The target is a LysR-family helix-turn-helix regulatory protein from Pseudomonadota: MIETRLLRQFIALAEEPDFRRAAERLHMAQPPLSQAILRLEEQLGYPVFARTNRKVDLTAAGTAFLATARQVLAALEQGVAETRRVAQGRAGHLRPGFIQVTPYAHVLDALPFPLCT

The starting binder is a nanobody: EVQLQESGGGLVQAGGSLRLSCAASGRIGSNYVMGWFRQAPGKEREFVAEIYLIGDVTYYADSVKGRFTISRDNAKNTVYLQMNSLKPEDTAVYYCAALLRLPPDTEYWGQGTQVTVSS

The site combines a helical face (Phe19, Ser34, Ile37, Leu38, Glu41, Glu42) with a stretch of loop and strand running from Gly45 to Val56. At the start, the binder's CDR2 lies against target Tyr46 and Pro47, while CDR3 reaches from target Arg51 across to the helices. Numbering is sequential along each chain rather than by an antibody scheme. The structures are models, and every gain or loss of binding is a computational judgment, not a measurement.

The first round puts methionine in place of Leu100 in CDR3, and predicted binding rises. Either side chain only grazes target Arg51, so direct contact explains little. Elsewhere, binder Glu107 gains a salt bridge to Arg51 and binder Ser30 loses its hydrogen bond to target Glu42, which suggests an indirect effect through the loop. This design becomes the current lead.

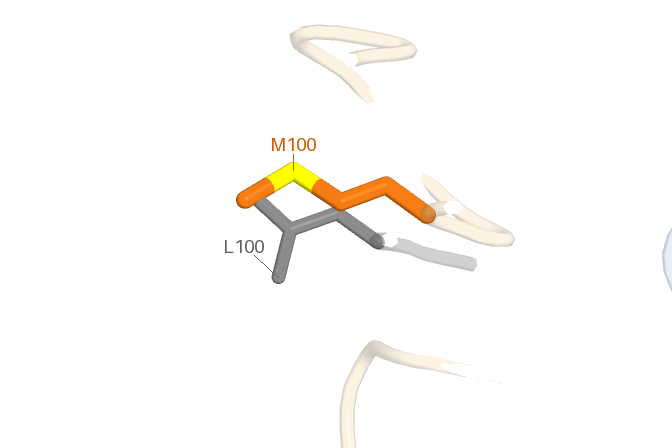
Methionine in place of Leu100, with no target residue near enough to draw; close-ups show the old side chain in gray, the new in orange and target residues in blue. Only one of the repeated predictions is pictured each time, with dashes for its possible hydrogen bonds; the text counts only contacts that most of the models share.

Phenylalanine in place of Ile54, in CDR2, is classed as affinity-reducing by the prediction. Isoleucine rests against target Glu41, Glu42, Gly45, Tyr46 and Pro47, and the ring keeps all of these except Glu42. A compact, branched side chain probably fits this spot better.

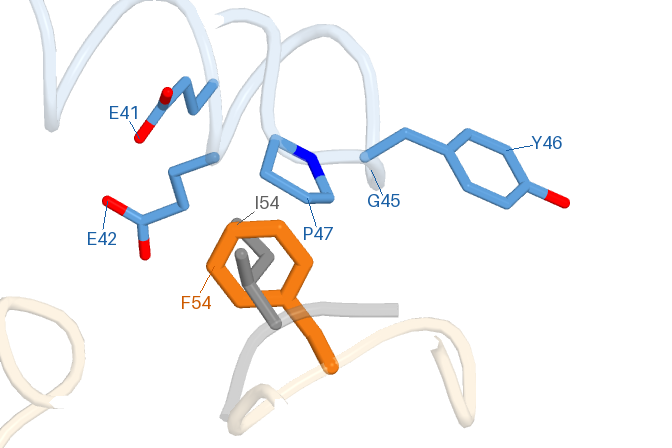
Phenylalanine in place of Ile54, beside target Glu41, Glu42, Gly45, Tyr46 and Pro47.

With aspartate in place of Leu99 in CDR3, modelled binding is weaker than for the current lead. Aspartate keeps leucine's packing on target Arg51 and adds a salt bridge, and binder Ser30 regains its hydrogen bond. But binder Glu107 loses its own bridge to Arg51, so one ion pair seems merely to displace another.

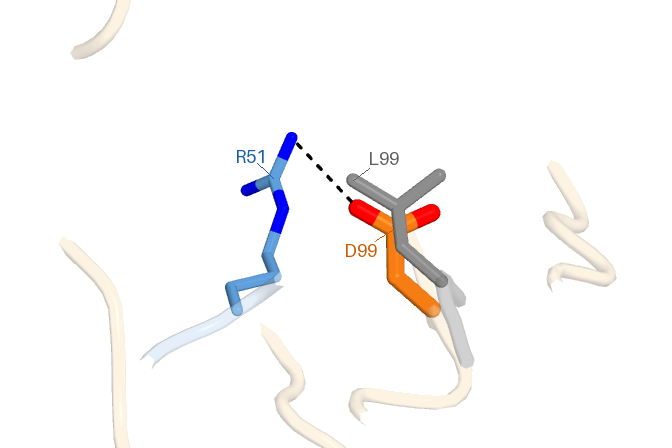
Aspartate in place of Leu99, beside target Arg51.

For arginine in place of Leu99, the predicted direction is upward. It lies against target Arg51 despite the like charge, so electrostatics alone would mislead us. Further along CDR3, Leu102 takes over from Pro103 the backbone hydrogen bond to target Ser34 and reaches target Phe49, while Pro104 meets target Phe19. The benefit may come from a better-seated loop. Arg99 joins Met100 in the current lead.

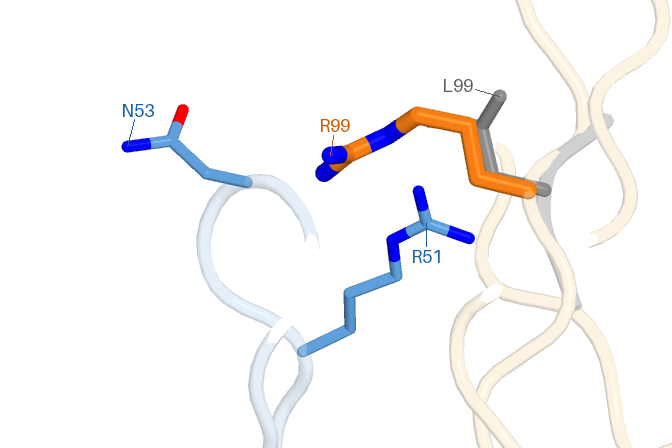
Arginine in place of Leu99, beside target Arg51 and Asn53.

Threonine in place of Pro104 looks like a large step backward in the model. This CDR3 proline nestles among target Phe19, Arg51, Arg54, Lys55 and Val56, whereas threonine only brushes Arg51. Binder residues 101 and 103 find new backbone hydrogen bonds, but Tyr52 and Arg99 lose their hold on Arg51. The ring likely both fills the hollow and shapes the loop.

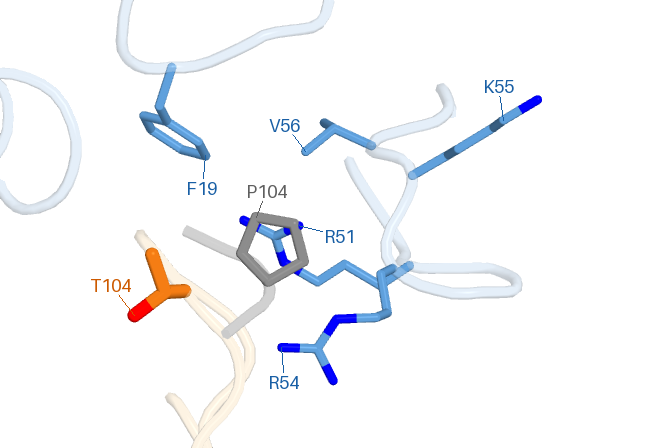
Threonine in place of Pro104, with target Phe19, Arg51, Arg54, Lys55 and Val56.

Given isoleucine in place of the binder's Glu50, in CDR2, predicted binding drops. The glutamate only skims target Arg51, isoleucine makes no lasting contact, and binder Arg99 gains a hydrogen bond to the backbone of target Asn53. These contacts do not explain the loss, though an acid near both arginines may be useful.

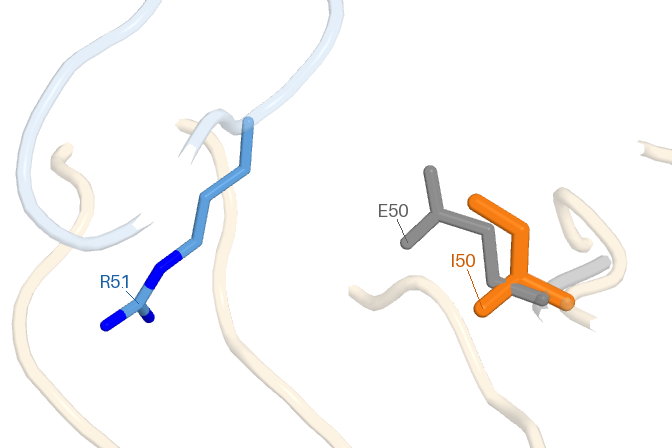
Isoleucine in place of Glu50, near target Arg51.

Lysine in place of Tyr52, also in CDR2, is computed to be strongly affinity-reducing. Tyrosine lies over target Pro47 and Ala50 and hydrogen-bonds to the backbone of Arg51. With lysine there is no reliable pose to inspect, but a flexible cation is presumably a poor substitute for a flat ring with a polar tip.

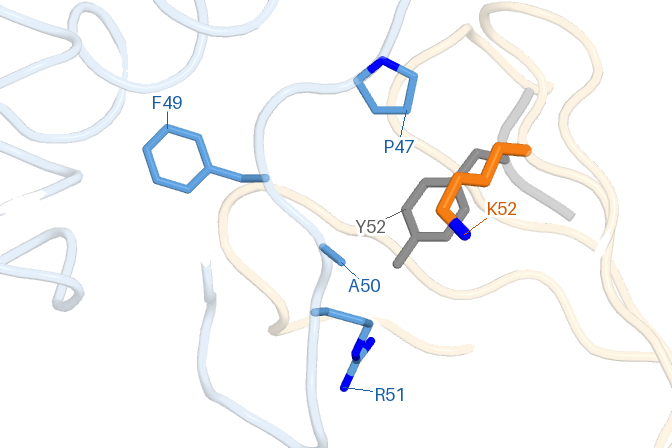
Lysine in place of Tyr52, with target Pro47, Phe49, Ala50 and Arg51.

With tryptophan in place of Arg99, expected binding is weaker than for the current lead. The indole still leans on target Arg51 without the like charge, and binder Val33 and Glu50 now engage that arginine too. However, binder Met100 loses a backbone hydrogen bond to Arg51, and Pro104 lifts off target Arg51 and Lys55. Again, the seating of the loop seems to matter more than the local charge.

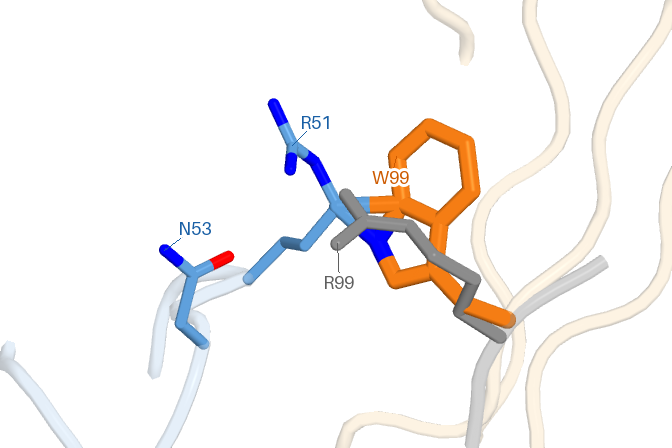
Tryptophan in place of Arg99, beside target Arg51 and Asn53.

Valine in place of Pro103 sends predicted binding sharply downward. This CDR3 proline sits against target Phe19, and the mutant cannot be placed with confidence. Since valine is also small and nonpolar, I suspect that what goes missing is proline's ring shape and its restraint on the backbone.

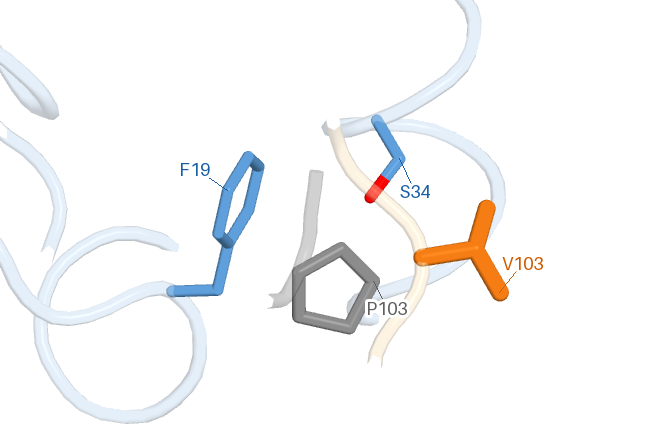
Valine in place of Pro103, with target Phe19 and Ser34.

Asparagine in place of Arg99 comes out of the calculation as a big setback. It still touches target Arg51, but binder Met100 loses its backbone bond there, Leu102 leaves target Phe49, and the bond to target Ser34 reverts from Leu102 to Pro103. Every residue tried at 99 contacts Arg51, so arginine's advantage probably lies in how it positions the rest of CDR3.

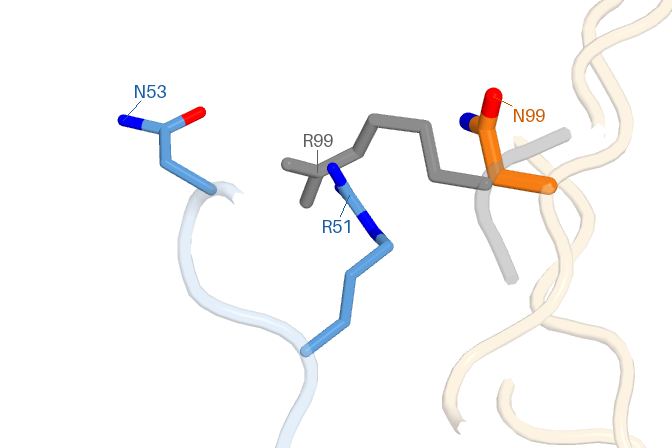
Asparagine in place of Arg99, beside target Arg51 and Asn53.

Predicted binding falls steeply given serine in place of Asp105 in CDR3. The residue's backbone hydrogen bond moves from target Arg54 to Arg51, while binder Tyr52 and Met100 lose their bonds to Arg51 and Glu107 stops packing on it. Aspartate may help hold the loop in register, and its charge should suit this basic stretch.

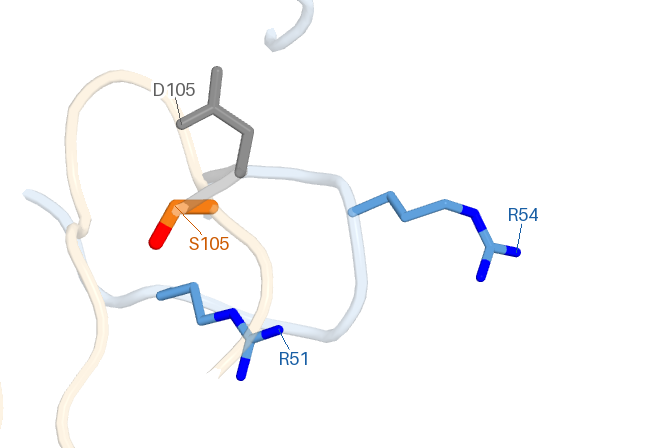
Serine in place of Asp105, with target Arg51 and Arg54.

Tyrosine in place of Glu107, late in CDR3, falls in the strongly affinity-reducing class of predictions. Glutamate lies along target Arg51 and forms a salt bridge with it, while tyrosine finds no stable partner. Binder Leu102 also loses target Ser34 and Phe49, and Pro104 loses target Arg54, as though the ion pair tethers the whole loop.

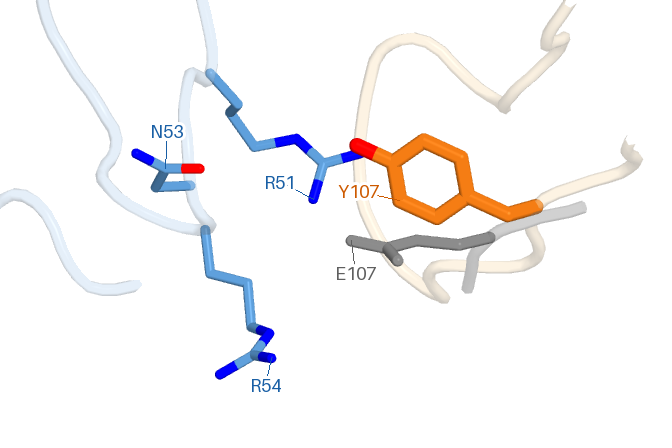
Tyrosine in place of Glu107, with target Arg51, Asn53 and Arg54.

With leucine in place of Tyr52, modelled binding is far weaker than for the current lead, and no dependable pose emerges. Leucine could in principle cover target Pro47 and Ala50, but it has no hydroxyl to offer the Arg51 backbone. Hydrophobicity alone appears insufficient.

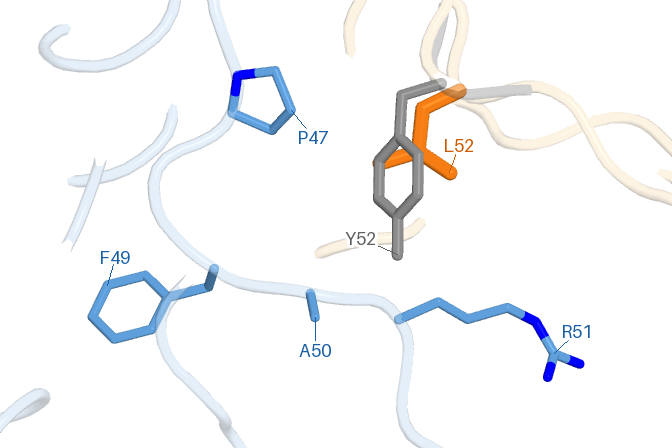
Leucine in place of Tyr52, with target Pro47, Phe49, Ala50 and Arg51.

For asparagine in place of Tyr52, the computed trend is steeply downward, again without a trustworthy pose. Asparagine can hydrogen-bond but is short and has no ring. Taken with lysine and leucine, this suggests that the position needs tyrosine's flat surface and polar reach together.

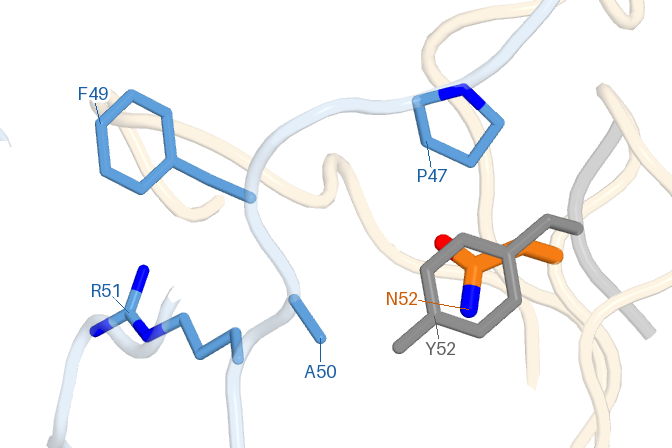
Asparagine in place of Tyr52, with target Pro47, Phe49, Ala50 and Arg51.

Aspartate in place of Glu107 looks, in the model, like a major loss. The charge is unchanged, yet the salt bridge to target Arg51 disappears and aspartate only grazes target Arg54. Binder Leu102 slips from target Ser34 and Phe49, and Pro104 from target Phe19. The acid apparently needs glutamate's extra methylene to reach its partner.

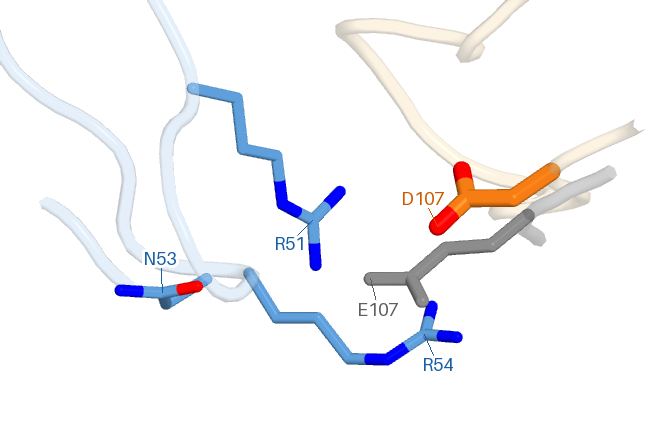
Aspartate in place of Glu107, with target Arg51, Asn53 and Arg54.

Given tyrosine in place of Arg101 in CDR3, predicted binding rises. Arginine makes a salt bridge to target Glu41 and a hydrogen bond to the backbone of Phe49. Tyrosine instead hydrogen-bonds to Glu41 and packs against Glu41, Phe49 and Arg51. Binder Val57 gains target Tyr46 and Asp105 gains a backbone bond to Arg51, while Ile54 gives up target Glu42 and Pro47 and Leu102 its bond to Ser34. Filling this space with a ring, while still satisfying the acid, plausibly outweighs the lost ion pair. Tyr101 is carried into the current lead.

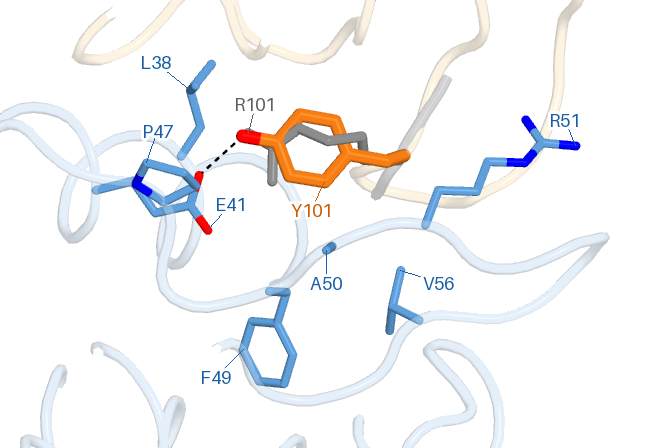
Tyrosine in place of Arg101, among target residues including Glu41, Phe49 and Arg51.

Aspartate in place of Pro103 is predicted to be strongly affinity-reducing, and the model settles on no credible pose. Proline's nonpolar contact with target Phe19 would give way to a charge beside an aromatic ring. Because valine also fares badly, loss of the proline itself is the likelier common cause.

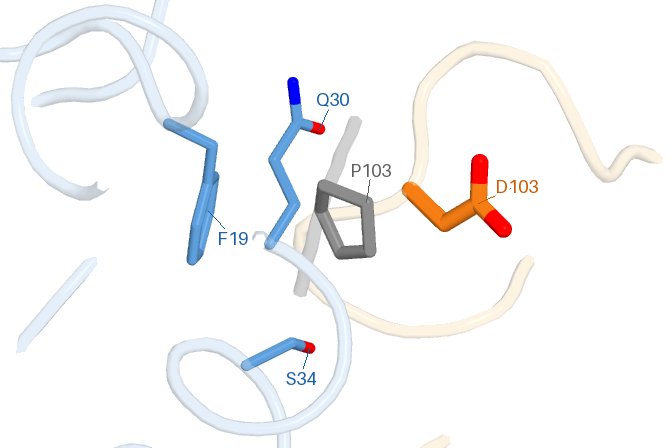
Aspartate in place of Pro103, with target Phe19, Gln30 and Ser34.

The best design overall carries Arg99, Met100 and Tyr101. Its interface is modelled with confidence, and it is predicted to bind far better than the starting nanobody.

Its sequence is: EVQLQESGGGLVQAGGSLRLSCAASGRIGSNYVMGWFRQAPGKEREFVAEIYLIGDVTYYADSVKGRFTISRDNAKNTVYLQMNSLKPEDTAVYYCAARMYLPPDTEYWGQGTQVTVSS

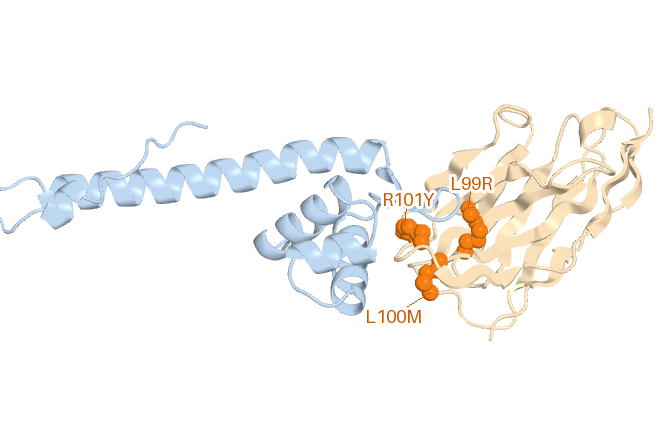
The whole final complex, with the target in pale blue, the binder in pale orange and side chains that differ from the start as orange spheres.

The predictions favor a binder that surrounds target Arg51, with Tyr52 bonding to its backbone, the long acid of Glu107 pairing with its charge, and arginine at 99 lying alongside. Methionine is preferred to leucine at 100, probably indirectly. Position 101 does better with a tyrosine that packs on target Phe49 and hydrogen-bonds to Glu41. The nonpolar surface of target Phe19, Ile37 and Leu38 is covered by Leu102, with Pro103 and Pro104 also resting on Phe19, and both prolines are best kept. So are the compact Ile54 and the acids at binder positions 50 and 105. The models argue against replacing Tyr52, loosening the proline pair, shortening or neutralizing Glu107, enlarging Ile54 to a ring, or choosing residue 99 on charge complementarity alone.